# Side-chain recognition at a cupin surface

The target is a quercetin dioxygenase-like cupin family protein from Williamsia.

Target sequence: MHIVRSSIDTAKGPKDWFTGDVYIDAVAAAPAPSRVSANLVHFMPGARTHWHRHALSQSVFVTEGVGLCQRRGGPVEVIRPGDRVLFEANEEHWHGAAPTRLMVHLAINEADDDNAAVEWLSPVTDDEYNQA

Starting minibinder sequence: DDDDIDVVQNLIIAYEENKDDPENRRTIARLLRKYYRFLKKKGYFKDDDNKELYKELKALLQSIA

The two are predicted to dock like this:
């Protein structure tokens, strides 16, 4: 049993993966043979991921604020605290905060047998983002 | 490394930029309190180069209470 107290390290999300300011708390990094990781992700207003896809699925659970998400070819959807989103394997998508509200969500990821987790694609443009 | 100090400075700016949104400010303040405790525990504020940031952050967090 390992207890990590609430004063955990928060890291800034890199600009190669995010537009705007994003702050990430590691929640779980299960040791081998488990491939599960979980992060609590804080999106400042207007901040969002780039387009990306996972080799396996990603689950997102919103805890605070107001978020937006979109799959490639679909509409921008609003997500709120208590909402859960499953992004399917190889589904291109993005998620982030609404324009004037921050958003916080738990992200649960699973790496595949090749330990490939995420393929990061292009930034989400302002035109794509503002279609909500 | 110094990325943690930059994060705190950016969060202080974000806190002020969100002065008209109490819900945003609450979450930013929680992040600032986390970073304050982390930096204090790691001894960052024993370094003279960080003395002014320490004073600013402590004063800000006291004003939020």
């Amino acid at each position: 049993m390992h207890i990590v107290r609430s004063s955990i390290d928060t890291a800034k999300g890199p600009k190669d993966w995010f537009t705007g300011d994003v702050y990430i708390d590691a929640v779980a990094a299960a040791p081998a043979p488990s491939r599960v990781s979980a992060n609590l992700v804080h999106f400042m207003p207007g901040a969002r991921t780039h387009w990306h896809r996972h080799a396996l699925s990603q689950s997102v659970f919103v805890t605070e604020g107001v978020g937006l998400c979109q799959r490639r070819g679909g509409p921008v959807e609003v997500i709120r605290p208590g909402d859960r989103v499953l992004f399917e394997a190889n589904e291109e998508h993005w998620h982030g905060a609404a324009p004037t509200r921050l958003m916080v969500h738990l992200a649960i990821n699973e790496a595949d047998d090749d330990n490939a987790a995420v393929e990061w694609l292009s930034p989400v443009t302002d035109d794509e983002y503002n279609q909500a | 490394d110094d990325d943690d100090i930059d994060v705190v400075q950016n969060l202080i700016i974000a806190y002020e930029e969100n002065k008209d949104d109490p819900e945003n400010r609450r979450t930013i303040a929680r992040l600032l309190r986390k970073y304050y405790r982390f930096l204090k525990k790691k001894g960052y504020f024993k370094d003279d180069d960080n003395k002014e940031l320490y004073k600013e952050l402590k004063a800000l967090l006291q004003s939020i209470a």

All structures and binding effects described here are inferred by computation, not observed in experiments.

## Helix 2 and the surface around target L102

The T27Y substitution is predicted to be neutral with respect to affinity. In the starting design, T27 on the binder's second helix hydrogen-bonds to target E64 and rests against L102. Tyrosine hydrogen-bonds to target H42 instead and spreads over H42, E64, L102 and V104. The wider footprint brings no advantage, so the starting design remains the baseline.

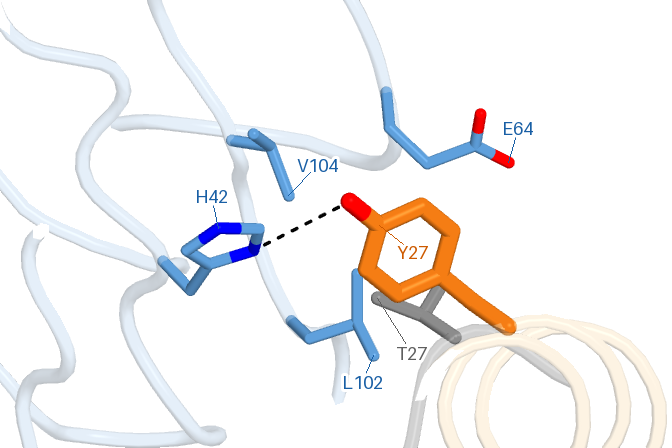
T27Y beside target H42, E64, L102 and V104, with the old side chain gray, the new one orange and the target's residues blue. The close-ups each come from a single predicted structure, whose polar contacts are dashed; the text goes by what most predictions agree on, which may be fewer bonds.

Grafting N24D/T27W onto the baseline loosens its modelled grip. Binder N24 ordinarily hydrogen-bonds to the backbone of target T100 and L102, but the variant cannot be placed reliably enough to read its contacts. Either the new charge or the bulky tryptophan could be responsible, and neither is kept.

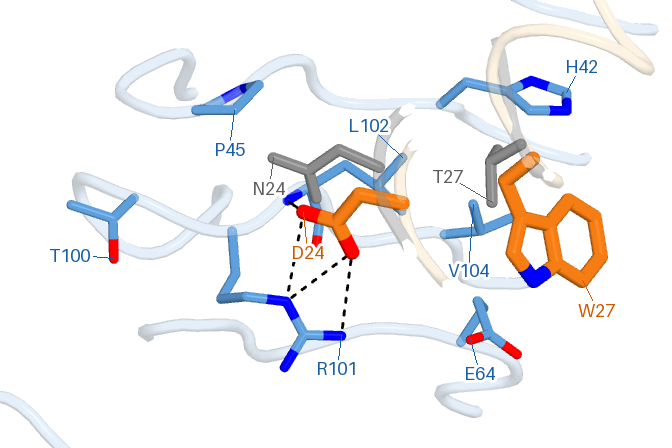
N24D/T27W with target H42, P45, E64, T100, R101, L102 and V104.

The T27V mutant is expected to bind more avidly than the baseline. Valine has nearly the shape of threonine, with a methyl in place of the hydroxyl, so it forfeits the hydrogen bond to target E64 while still touching L102. Binder R26 gains a salt bridge to E64, and binder L31 reaches target Y23. A compact nonpolar group seems to suit the leucine, leaving the carboxylate to the arginines. T27V enters the baseline.

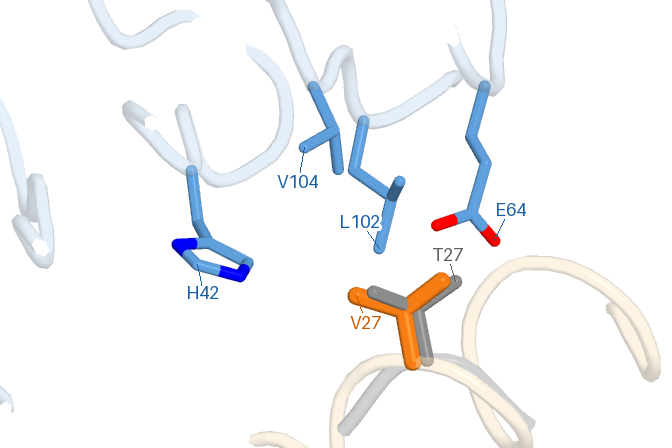
T27V with target H42, E64, L102 and V104.

## The patch around target M44 and P45

For the next step, A14Y/I28M, the prediction is improved affinity. On helix 1, A14 has no lasting contact, whereas tyrosine hydrogen-bonds to target D21 and lies against D21 and M44. On helix 2, I28 only grazes target M44 and L102, while the longer, flexible methionine settles against both and P45. Binder D21 and E23 also gain contacts, though L31 leaves target Y23. Fuller coverage of this largely nonpolar patch is a plausible cause, but the credit cannot be divided. Both changes are carried forward.

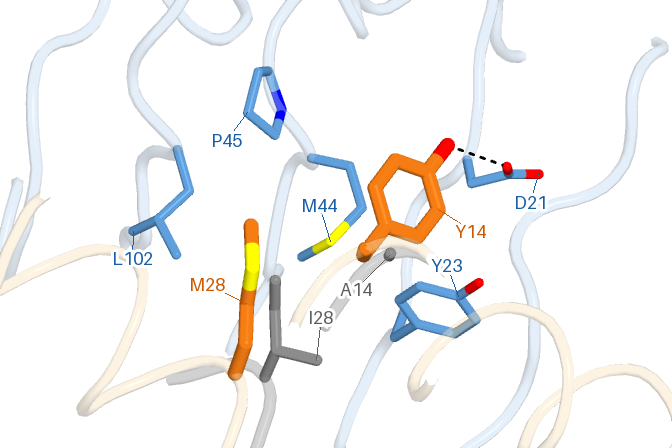
A14Y/I28M with target D21, Y23, M44, P45 and L102.

Computed affinity after N24Y stands far below that of the baseline. The tyrosine ring touches target P45 and L102, but the asparagine's hydrogen bonds to the T100 and L102 backbone disappear. Binder M28 also loses its hold on P45 and L102. The ring appears to crowd its neighbor without replacing the amide's polar contacts, and N24 stays.

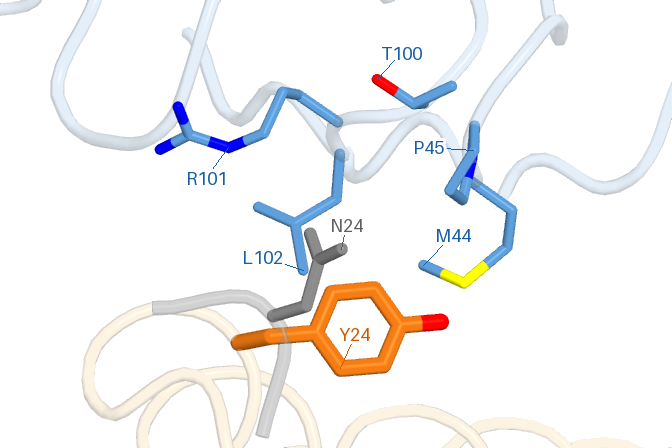
N24Y with target M44, P45, T100, R101 and L102.

## Target E64 and the strand bearing Y23

The V27S/R30I substitutions sharply reduce predicted affinity. In the baseline, V27 sits against target E64 and L102, and R30 forms a salt bridge with E64. The variant has no dependable bound arrangement. Removing a nonpolar contact and a complementary charge together could explain the decline, and the pair is discarded.

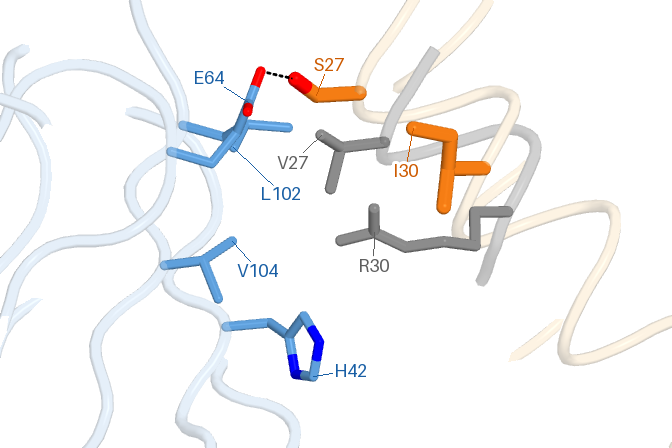
V27S/R30I with target H42, E64, L102 and V104.

Introducing V7W/R30N weakens the modelled grip. Tryptophan retains the valine's contacts with target K12 and Y23, adds A11, and makes a backbone hydrogen bond with Y23. The short, neutral N30 gives up the E64 salt bridge and finds no other partner, while binder Y35 loses its bond to the target T10 backbone. The missing salt bridge is a reasonable suspect, although tryptophan may share the blame. The baseline is unchanged.

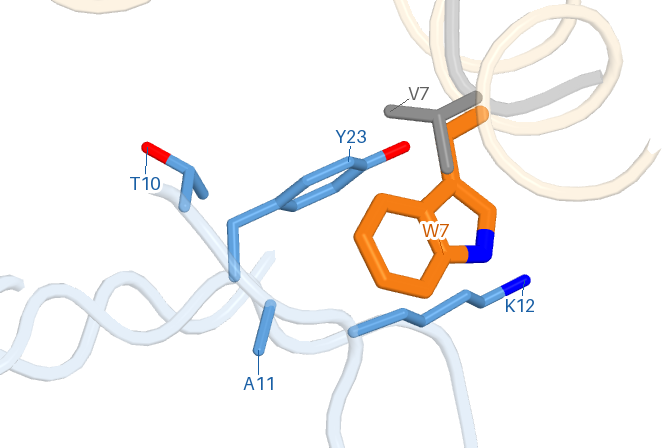
V7W with target T10, A11, K12 and Y23.

The Y35Q mutant should, by prediction, bind more avidly than the baseline. Y35, on helix 2, leans on target T10 and hydrogen-bonds to its backbone, whereas glutamine merely brushes it. Binder Y14 gains target P45, but other contacts lapse, including that of binder M28 with target M44. The contacts do not explain the improvement. Y35Q joins the baseline.

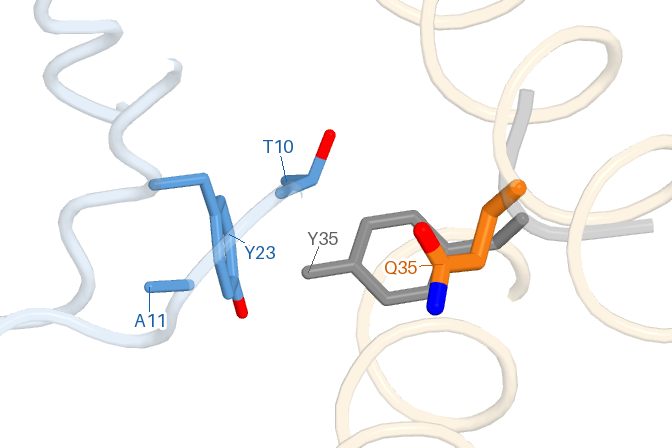
Y35Q with target T10, A11 and Y23.

## The loops bearing target D21 and R101

With Y14M, the computed result is weaker affinity. Methionine keeps the contact with target M44 but loses those with D21 and P45, and it has no hydroxyl to bond to D21. Binder N18 reaches P45 and M28 returns to M44, evidently without making up the difference. Tyrosine probably suits this site because it serves both a carboxylate and a nonpolar surface, and it is retained.

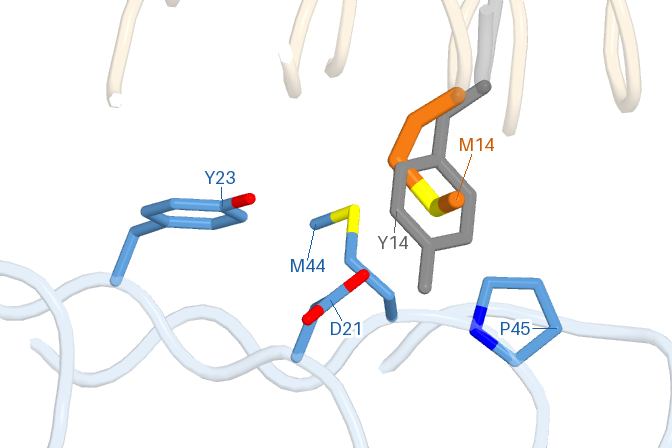
Y14M with target D21, Y23, M44 and P45.

Predicted affinity after D21Q/L31V stands about level with the baseline. The binder's loop residue D21 forms a salt bridge with target R101, while glutamine only skims T100 and R101. On helix 2, valine preserves the leucine's contact with target H42 and adds T10. Elsewhere, binder L11 gains target M44, while Y14 and M28 lose P45. These shifts may offset one another, and neither change is adopted.

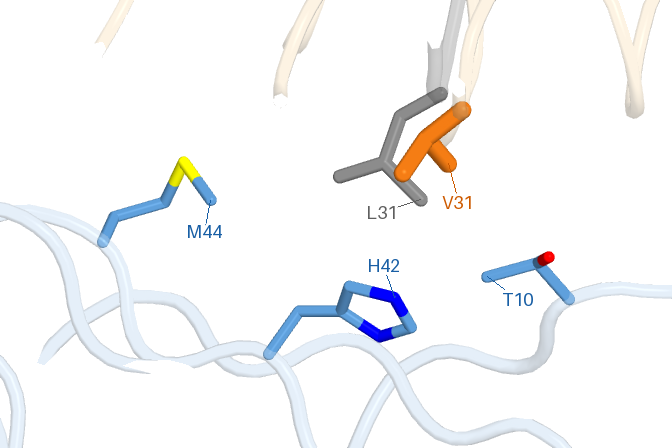
L31V with target T10, H42 and M44.

## The target's N-terminal segment and the central contacts

The D3Y/K34H substitutions lower the expected affinity. Binder position 3 exchanges a marginal contact with target K12 for equally marginal ones with D9 and T10. K34 touches target S6, hydrogen-bonds to T10 and forms a salt bridge with D25, and histidine sustains none of these. Binder E23 also comes close to the like charge of target E64. Any of these could contribute, and the pair is set aside.

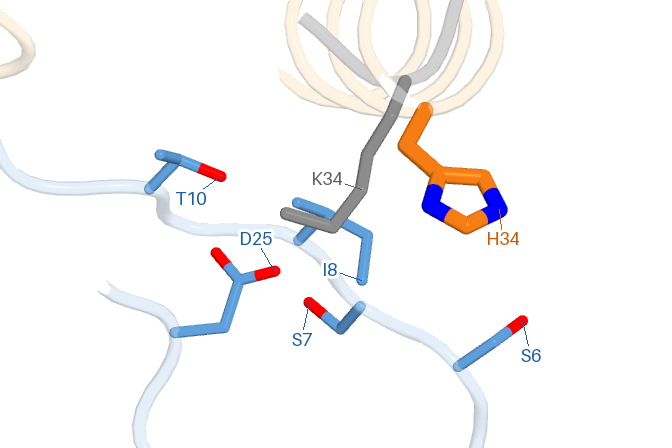
K34H with target S6, S7, I8, T10 and D25.

Adding V27A/R37N to the baseline loosens its predicted hold. Alanine still meets target L102 but no longer reaches E64. Binder position 37 has no persistent contact as either arginine or asparagine. Reduced packing at 27 is therefore the likelier cause, though an indirect effect from 37 is possible. Both original residues stay.

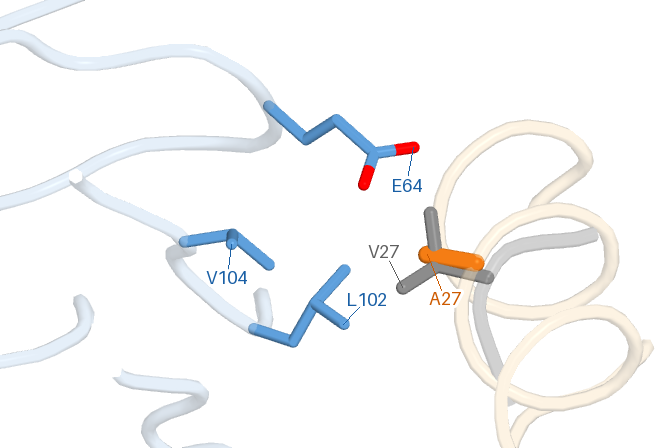
V27A with target E64, L102 and V104.

The D21S/K41A mutant is modelled to bind much as the baseline does. Serine lacks the charge for a salt bridge and scarcely reaches target R101. Binder position 41 makes no stable contact before or after, while binder D6 gains a salt bridge to target K12. As with glutamine earlier, the bridge from binder D21 looks dispensable, although compensation is possible in both cases. The baseline stands.

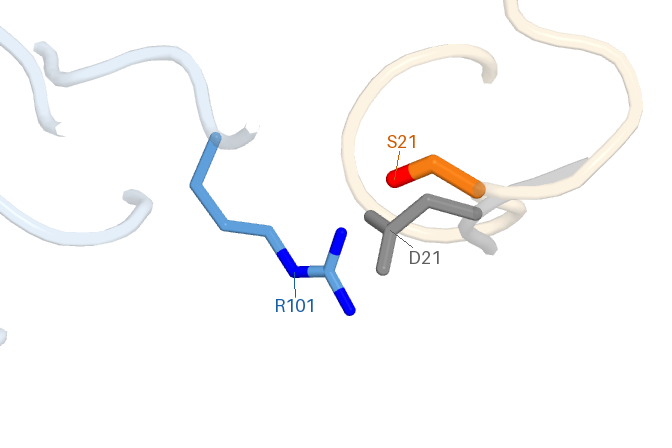
D21S with target R101.

For N24I/M28L, the calculation points to weaker affinity. Isoleucine touches target P45 and L102, but its side chain cannot hydrogen-bond to the backbone. Leucine at 28 contacts target M44 in place of P45 and L102, and binder Y14 loses its hold on target D21. The result agrees with a need for the amide at 24, without isolating it. Neither change is kept.

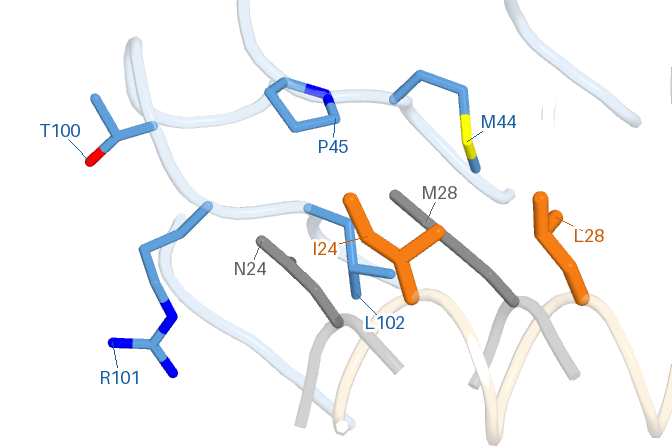
N24I/M28L with target M44, P45, T100, R101 and L102.

Computed affinity after K34S stands roughly level with the baseline. Serine surrenders the lysine's contacts with target S6, T10 and D25 and only grazes S7 and I8. Binder Q35 gains a hydrogen bond to the target I8 backbone, which may compensate. The D25 salt bridge is thus apparently not essential, and its loss alone is unlikely to explain the D3Y/K34H result. K34 remains in the baseline.

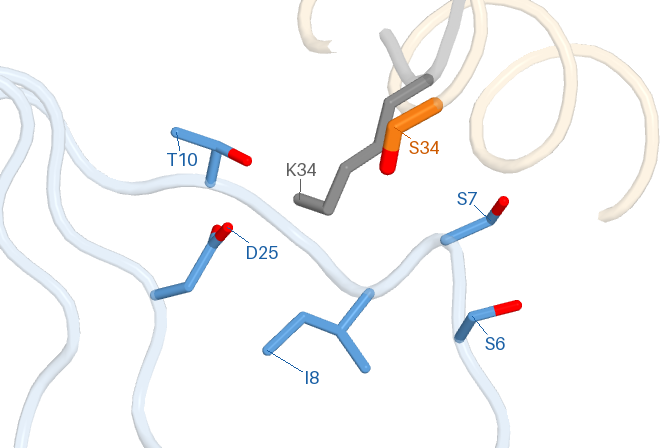
K34S with target S6, S7, I8, T10 and D25.

The V7I/F38K substitutions enhance predicted affinity. Isoleucine, one carbon larger than valine, keeps target Y23 and restores contact with K12. Lysine at 38 lies along target I8 as phenylalanine does, and adds a hydrogen bond to the T10 backbone, using both its hydrocarbon stem and its amino group. Binder D6 gains a salt bridge to target K12, while K34 loses its bond to T10. Either change may drive the gain, and both pass into the baseline.

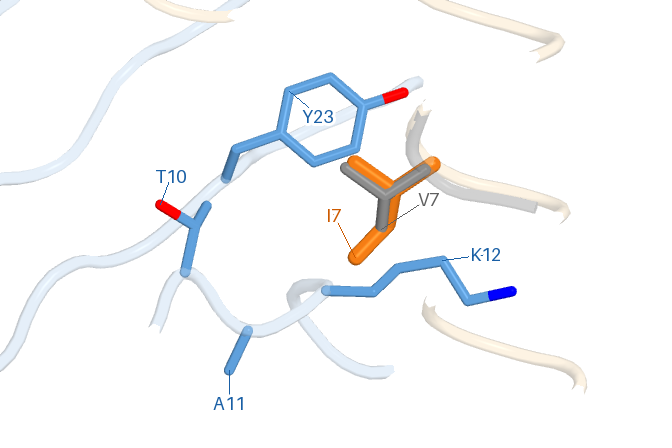
V7I with target T10, A11, K12 and Y23.

Grafting D6E/K34L onto this baseline slackens its modelled grip. Glutamate preserves the salt bridge to target K12. Leucine loses the bridge to target D25 and makes only glancing contact with S7 and I8. Binder Q35 gains a hydrogen bond to target T10, but E23 approaches the like-charged target E64. Since serine is tolerated at 34, the cost may lie in that repulsion, in leucine's fit to polar surroundings, or in D6E. The pair is dropped.

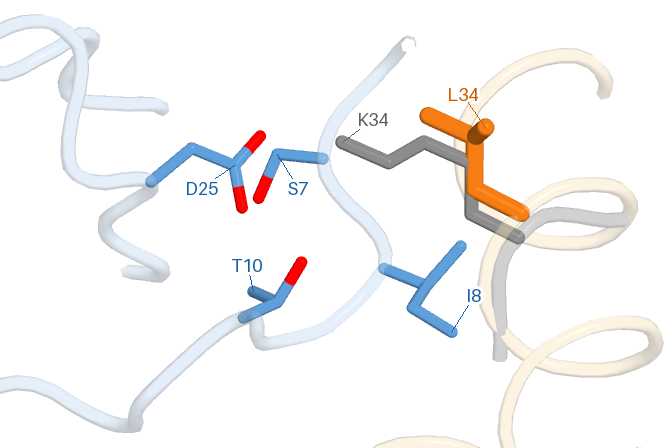
K34L with target S7, I8, T10 and D25.

## The loop from target T100 to L102

The N24F mutant is expected to bind far less avidly than the baseline. Like tyrosine, phenylalanine meets target P45 and L102 while sacrificing the backbone hydrogen bonds. Binder D3 and D6 also lose their salt bridges to target K12, and E23 nears target E64. Both aromatic results suggest that extra nonpolar surface cannot replace a small, well-placed amide. N24 is retained.

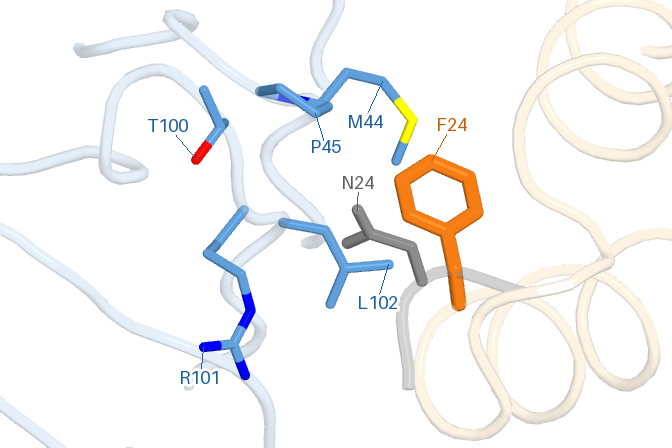
N24F with target M44, P45, T100, R101 and L102.

With E23Y, predicted affinity weakens. Binder E23, on helix 2, touches target E64, hydrogen-bonds to the G65 backbone and forms a salt bridge with R101. Tyrosine simply rests against R101. The carboxylate's polar contacts seem to be worth more than the ring, despite the nearby acid, so E23 stays.

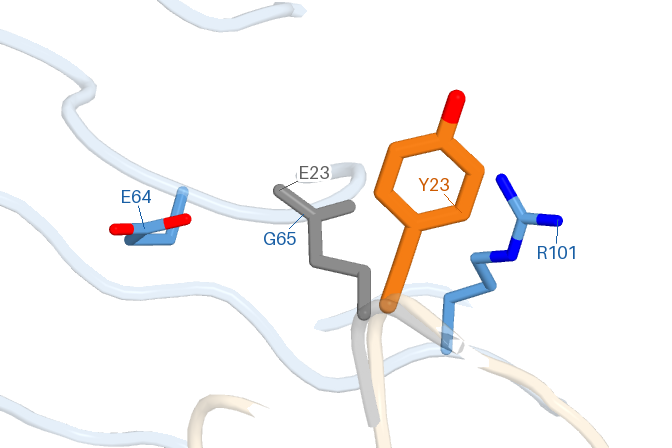
E23Y with target E64, G65 and R101.

## What the target asks of a binder

The best design carries V7I/A14Y/T27V/I28M/Y35Q/F38K. It is predicted to bind far better than the starting design, and its interface is modelled with confidence.

Final sequence: DDDDIDIVQNLIIYYEENKDDPENRRVMARLLRKQYRKLKKKGYFKDDDNKELYKELKALLQSIA

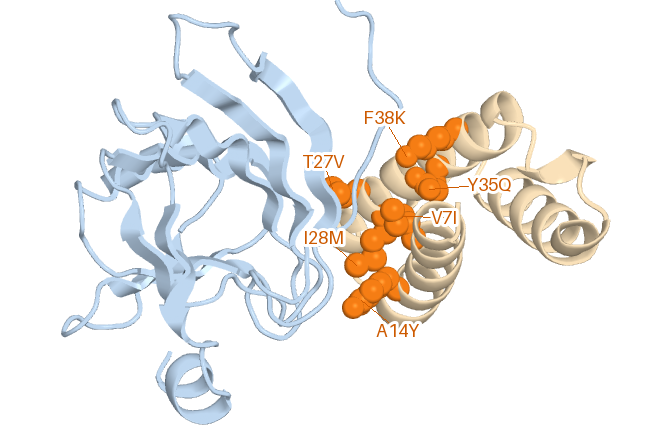
The whole final complex, with the target pale blue, the binder pale orange and the side chains that differ from the start as orange spheres.

The predictions favor a center built on binder positions 14, 24 and 27. Position 24 calls for asparagine, bonded to the backbone of target T100 and L102. Position 27 prefers compact, nonpolar valine against target L102, and position 14 prefers tyrosine spanning target D21, M44 and P45. Binder M28 covers target P45 and L102, I7 and L11 meet target Y23, and L31 meets target H42, though none of these is tested alone.

Around that center, the predictions favor complementary charge, most clearly binder E23 facing target R101. Binder R26 and R30 pair with target E64, and D3 and D6 with target K12, with less direct evidence of their worth. Beside the target's N-terminal segment, glutamine is preferred to tyrosine at binder position 35, and K38 supplies both packing and a backbone hydrogen bond. The salt bridges from binder D21 and K34 appear more negotiable.

The changes to avoid, on these predictions, are aromatic rings at binder positions 23 and especially 24, and methionine at 14. Shrinking V27 or removing the charge of R30 is also suspect, although both are seen only in paired changes. A broader footprint does not by itself improve modelled binding to this target.